User: The target is a NUDIX domain-containing protein from Actinomycetes, or possibly one domain of it. The site spans helices, strand residues and a loop rich in prolines and aromatics.

Target sequence: MATYDVALVLLVDRVGAVLMQHRDDSTPVSPNQWSLPGGHVEPGESPEQAAHRELLEETGLTAGELHLLWSGPRPYEADFPHTVTVHVFHGATTARQEDVVLGEGQAMVFVPREKVFDRELAASTALVLSMI

Starting 63-residue minibinder: NPEIIRLISLGSAAFQNGDREQTEEAYRRLKALLKRLGLEKEAKVVEKYFRWMFSELERRARQ

Predicted structure:
């Protein structure tokens, strides 16, 4: 049985837009879906540390304070008995689109709050967006 | 919305404890709240999440 933690960052700009990643077409899981920046929590790392690290690696941005918004089982992508816990951190940014440095994926875009559900969302991302 | 977060958290914690009754109660309350707030897209997402949890609880009960 494998267990691991994932950290995700819900980063919101001054006008309420959400920073979202458009996943690669070639990825074996959830191709072309939109997700939040994030990734695995590594050994020796807290979920909050992983959130900061993944944000910087994937977007070039640093956040100020990140606050735990929610933690729980990864929605309907987890294979039982595998235990996958998602930790979602919320933060604000003054960064603008031109400040983003795309690390991986097709795009990393501030998406207007009213348009986030117009995209095909990864399951965990959809759940997080339903919380706000 | 802190109440949406609270109800999702309550449901997922109940799920992790194998407590189907409390998972169902959390879903019922959350569905009513989302309907009252007019959040139809969010309601569909939450429905999928809880349906997955119910399916998993049934699968575990058979094992």
């Amino acid at each position: 049985m494998a267990t691991y933690d994932v950290a995700l960052v819900l980063l919101v700009d001054r006008v309420g837009a959400v920073l979202m990643q458009h996943r690669d077409d070639s990825t074996p899981v959830s191709p072309n879906q939109w997700s939040l920046p994030g990734g695995h929590v590594e050994p020796g790392e807290s979920p909050e540390q992983a959130a900061h690290r993944e944000l910087l690696e994937e977007t070039g941005l640093t956040a100020g304070e990140l606050h735990l918004l929610w933690s729980g089982p990864r929605p309907y992508e987890a294979d039982f008995p595998h235990t996958v816990t998602v930790h979602v951190f919320h933060g604000a940014t003054t960064a603008r689109q031109e400040d983003v440095v795309l690390g991986e994926g097709q795009a990393m875009v501030f998406v207007p709050r009213e348009k986030v559900f117009d995209r095909e969302l990864a399951a965990s991302t959809a759940l997080v967006l339903s919380m706000i | 919305n802190p109440e949406i977060i609270r109800l999702i958290s309550l449901g997922s914690a109940a799920f992790q404890n194998g407590d189907r009754e409390q998972t169902e109660e959390a879903y019922r309350r959350l569905k009513a709240l989302l309907k009252r707030l007019g959040l139809e897209k969010e309601a569909k997402v939450v429905e999928k999440y809880f349906r997955w949890m119910f399916s998993e609880l049934e699968r575990r009960a058979r094992q």

How are mutations judged?

Model: Every structure and binding change here is computed, with nothing measured at the bench. Each design is made from and compared with the baseline, the best so far. All mutations are in the binder.

User: What's the likely effect of I4L with Y49R?

Model: Likely a large loss in binding, with no reliable pose. Ile4 only grazes the target, but Tyr49, on helix 3, rests against target Trp70, Pro75 and Leu127 and hydrogen-bonds to the Pro73 backbone. Charged arginine plausibly suits that nonpolar patch poorly, though neither mutation is isolated.

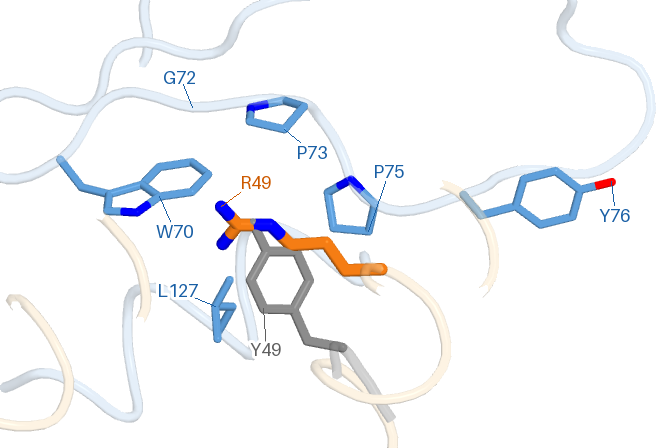
Y49R near target Trp70, Pro73, Pro75 and Leu127, with the old side chain gray, the new orange and the target's residues blue. The close-ups each come from a single predicted structure, whose polar contacts are dashed; the text goes by what most predictions agree on, which may be fewer bonds.

User: Judge the E42M, V46H design: does binding drop?

Model: Yes, predicted binding drops. His46 adds a hydrogen bond to target Ser130, but binder positions 41 and 42 both lose contact with target Phe117, which may outweigh it.

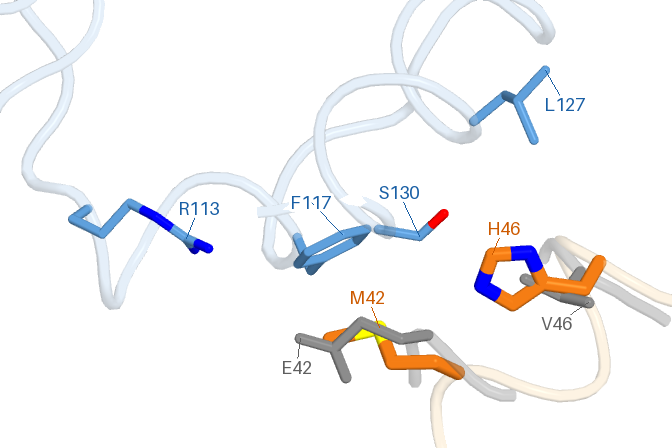
E42M and V46H near target Phe117 and Ser130.

User: What happens to binding with K41W and W52D?

Model: It likely falls sharply, and the binder's placement becomes uncertain. In the baseline, Lys41 lies against target Phe117 and forms a salt bridge with Asp118, while Trp52 covers target Pro73, Pro75 and Tyr76. Losing either the charge or the broad ring could be responsible.

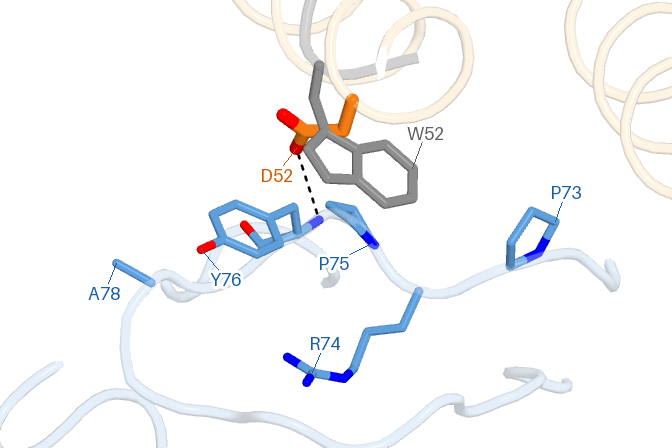
W52D beside target Pro73, Pro75 and Tyr76.

User: What's the likely effect of Y27D?

Model: Likely a gain in binding, so Y27D joins the baseline. Neither residue at this helix 2 position touches the target consistently, so contacts don't explain it.

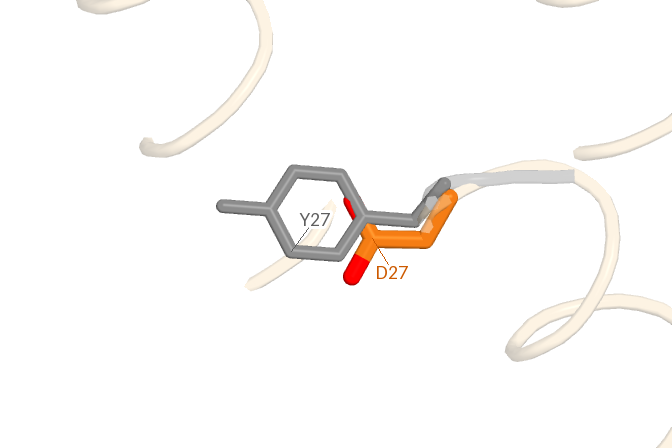
Y27D, with no target residue close enough to draw.

User: Judge S9T with E42M: does binding drop?

Model: Yes, it is predicted to drop steeply. Ser9, on helix 1, hydrogen-bonds to target Trp70, which Thr9 only brushes, perhaps hindered by its extra methyl. Met42 keeps its neighbors, but binder Asn1 loses a backbone hydrogen bond to target Met131. Either mutation could contribute.

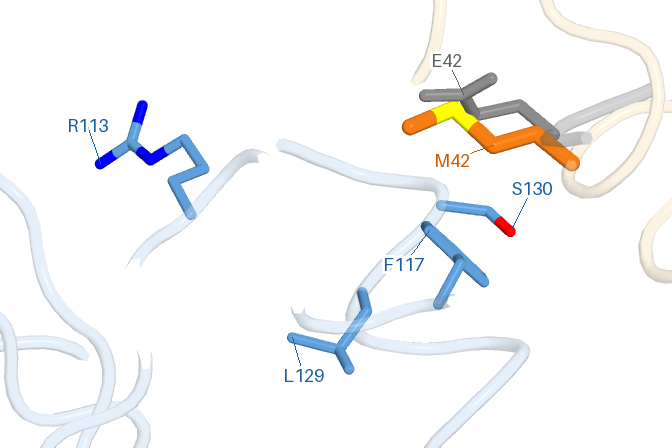
E42M near target Phe117 and Ser130.

User: What happens to binding with I4V and I5V?

Model: It probably goes down, though this prediction is less certain. Position 4 stays peripheral, while Val5 keeps target Met131 but loses Leu69, suggesting valine is too short.

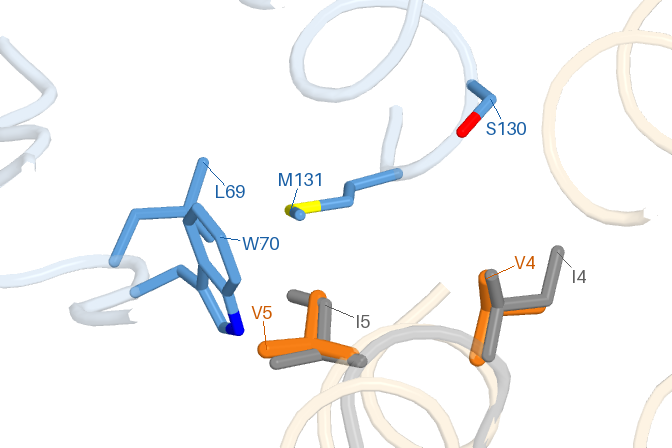
I5V and I4V near target Leu69, Trp70 and Met131.

User: What's the likely effect of E42P?

Model: Likely no real change, so the baseline stands. Proline meets target Phe117 and Ser130 as glutamate does, suggesting the charge is dispensable.

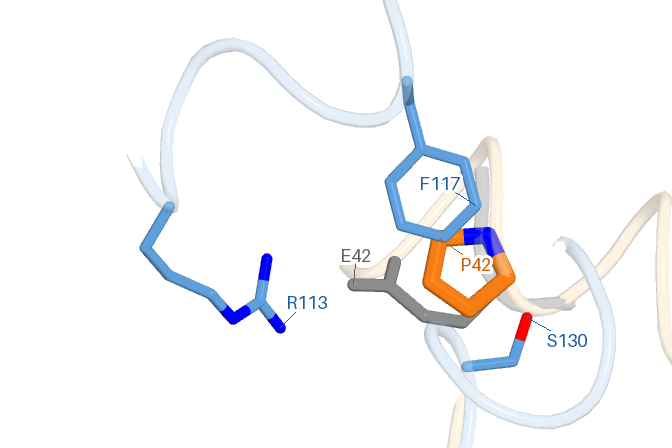
E42P beside target Phe117 and Ser130.

User: Judge K41A with E42L: does binding drop?

Model: Yes, modelled binding drops greatly, and no dependable pose emerges. Both original residues touch target Phe117, and alanine cannot replace Lys41's salt bridge to target Asp118. Leucine's share is unknown.

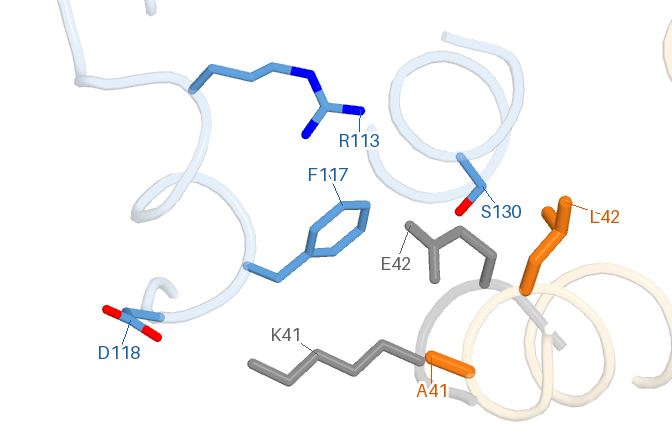
E42L and K41A near target Phe117, Asp118 and Ser130.

User: What happens to binding with E42D?

Model: It likely goes far down. Asp42 makes no stable contact, binder Lys41 loses target Phe117 and Asp118, and binder Asn1 loses its backbone bond. Aspartate keeps the charge but is one carbon shorter. Since proline is tolerated, nonpolar surface seems to matter here.

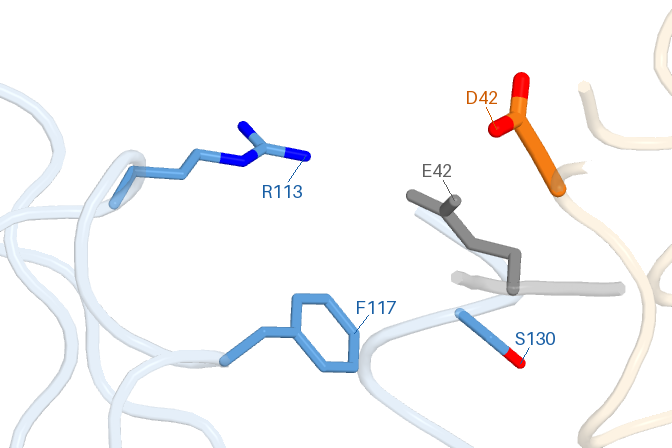
E42D near target Arg113, Phe117 and Ser130.

User: What's the likely effect of K41D with V46N?

Model: Likely a large loss, without a trustworthy pose. Asp41 may repel target Asp118, lysine's former partner. Val46 only skims target Ser130, but asparagine could also unsettle helix 3.

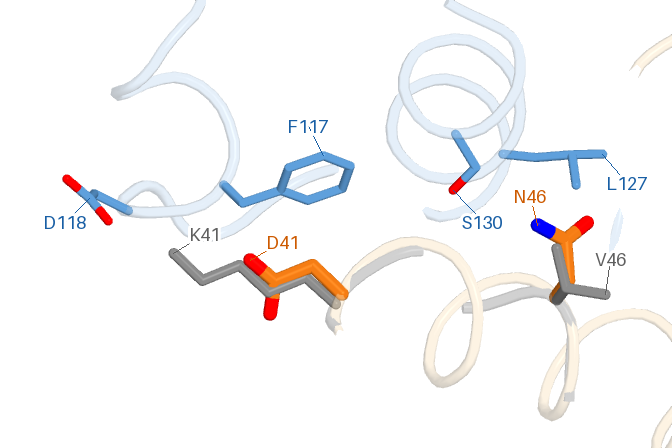
K41D and V46N laid onto the earlier design's pose, near target Phe117, Asp118 and Ser130.

User: Judge I5L with E47A: does binding drop?

Model: No, predicted binding climbs substantially, and both mutations enter the baseline. Leu5 keeps target Leu69 and Met131 and adds Trp70, although binder Asn1 loses its backbone bond. Leucine's shape may fit this hydrophobic patch better. Position 47 has no lasting contact either way, but alanine could help by stabilizing the helix.

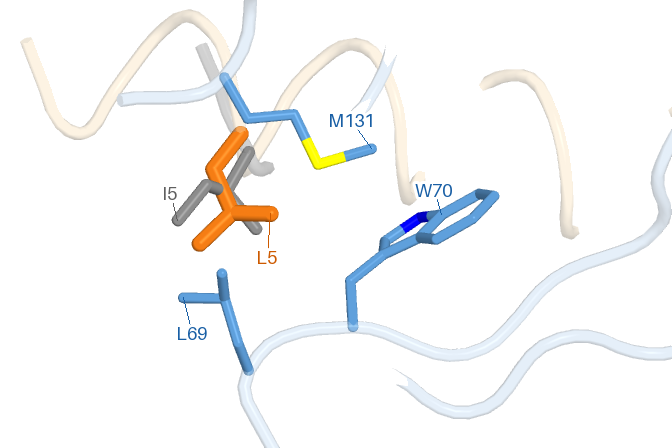
I5L beside target Leu69, Trp70 and Met131.

User: What happens to binding with L5Y and E56L?

Model: It likely plunges, leaving the pose unresolved. Tyrosine may be too bulky for Leu5's place among target Leu69, Trp70 and Met131. Glu56 has no regular contact to lose, though its mutation isn't tested separately.

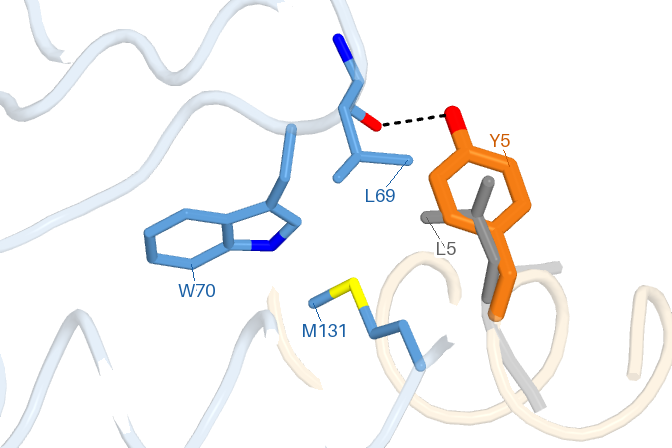
L5Y near target Leu69, Trp70 and Met131.

User: What's the likely effect of L5E with Y49F?

Model: Likely a large loss, with a shifted pose. Glu5 leaves the hydrophobic patch for target Pro73. Phe49, lacking tyrosine's hydroxyl, loses target Trp70 and the Pro73 hydrogen bond, gaining Ala126 and a backbone hydrogen bond to Ser130. Either the new charge or the missing hydroxyl could drive the shift.

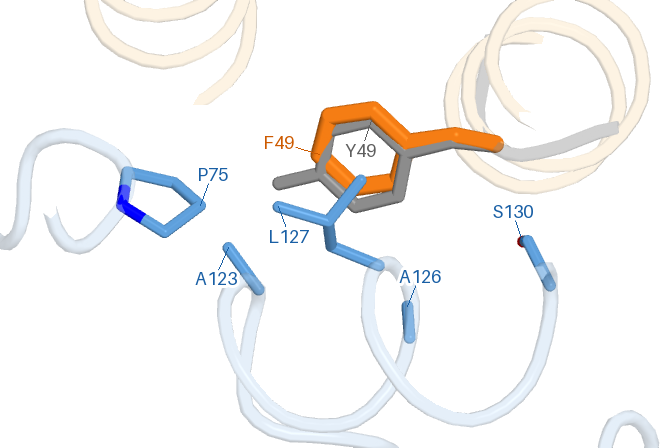
Y49F, with the old binder laid onto the new pose, near target Pro75, Ala126, Leu127 and Ser130.

User: Judge I8G with V45F: does binding drop?

Model: Yes, it is expected to drop. Gly8 gives up most of Ile8's contact with target Trp70 and Met131. Phe45 trades target Leu127 for Phe117, possibly crowding its binder neighbors: Glu42 loses that same ring, and Lys41 loses its salt bridge.

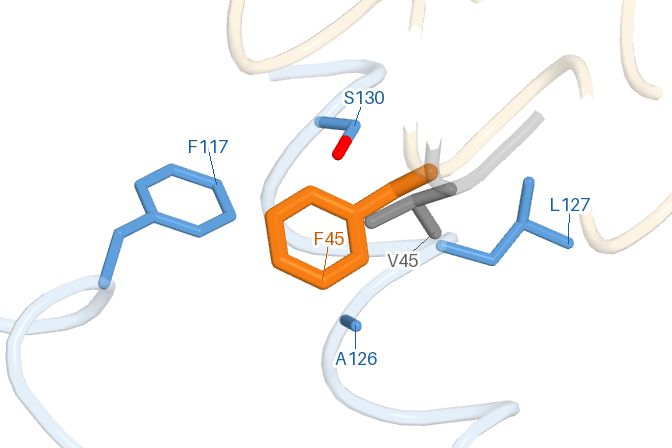
V45F near target Phe117, Ala126 and Leu127.

User: What happens to binding with E42P and E56L?

Model: It likely goes up, and both join the baseline. Pro42 retains target Phe117 and Ser130, while Leu56 lightly touches target Ala78 and Phe80. Binder Asn1 and Lys41 gain hydrogen bonds to the target backbone at Ile132 and Phe117, respectively, and binder Lys48 meets target Tyr76. E42P alone is neutral on an earlier baseline, which hints at Leu56 or the combination.

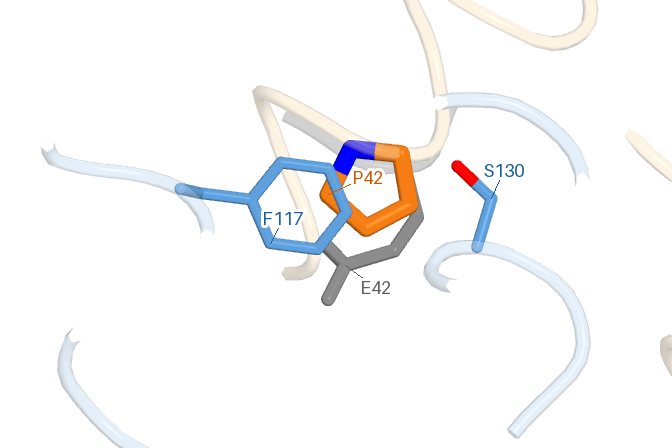
E42P against target Phe117 and Ser130.

User: What's the likely effect of W52N with L56N?

Model: Likely a large loss, with no convincing placement. Trp52 spans the target from Pro73 to Tyr76, with Leu56 farther along the loop. Small, polar asparagines probably cannot cover that surface.

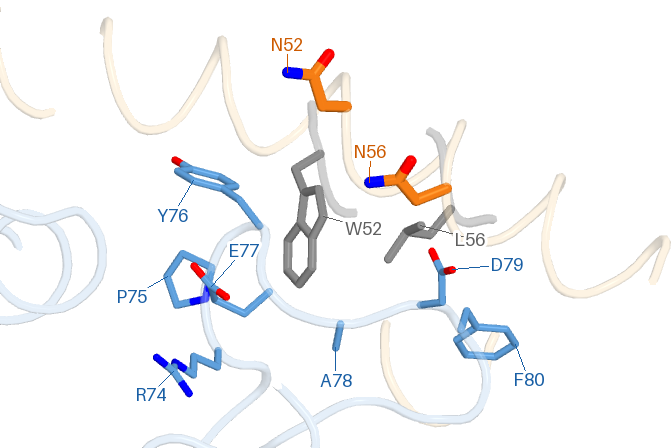
W52N and L56N laid onto the earlier design's pose, near target Pro75, Tyr76, Ala78 and Phe80.

User: Judge S12V with P42Q: does binding drop?

Model: No, predicted binding holds steady, and the baseline stays. Val12 still meets target Pro73, and Gln42 keeps target Phe117 and Ser130. Binder Asn1 and Gln16 each lose a contact, at little apparent net cost.

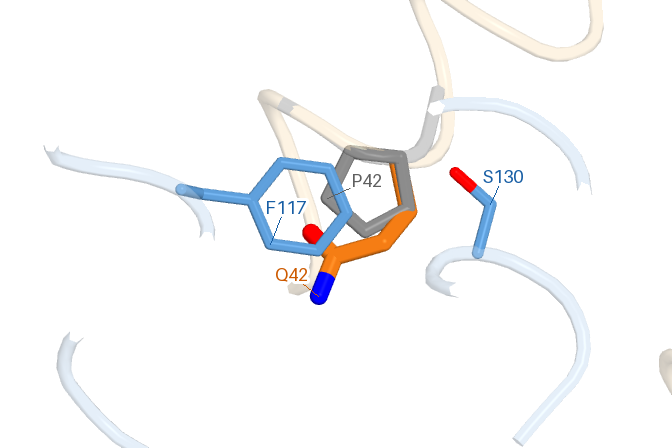
P42Q beside target Phe117 and Ser130.

User: Which design is best overall?

Model: The one carrying I5L, Y27D, E42P, E47A and E56L. It is predicted to bind far better than the start, with a confidently modelled interface.

Its sequence: NPEILRLISLGSAAFQNGDREQTEEADRRLKALLKRLGLEKPAKVVAKYFRWMFSLLERRARQ

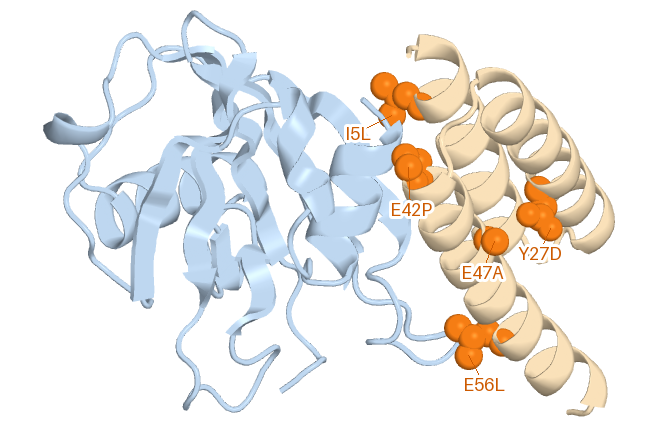
The final complex, with the target pale blue, the binder pale orange and side chains that differ from the start as orange spheres.

User: What does this target want from a binder?

Model: On helix 1, the predictions favor aliphatic Leu5 and Ile8 against target Trp70 and Met131, with Ser9 hydrogen-bonding to that tryptophan. On helix 3, they favor aromatic Tyr49 and Trp52 around target Pro73 and Pro75, compact Val45 against target Ala126 and Leu127, and Lys41 beside target Phe117 and Asp118. Position 42 accepts proline, glutamate or glutamine, each reaching target Phe117 and Ser130.

They disfavor aspartate at 42 most directly. The other warnings come from paired mutations, so they are less certain: avoid short, charged or aromatic residues at 5, glycine at 8, threonine at 9, methionine or leucine at 42, bulk at 45, and replacing Lys41, Tyr49 or Trp52.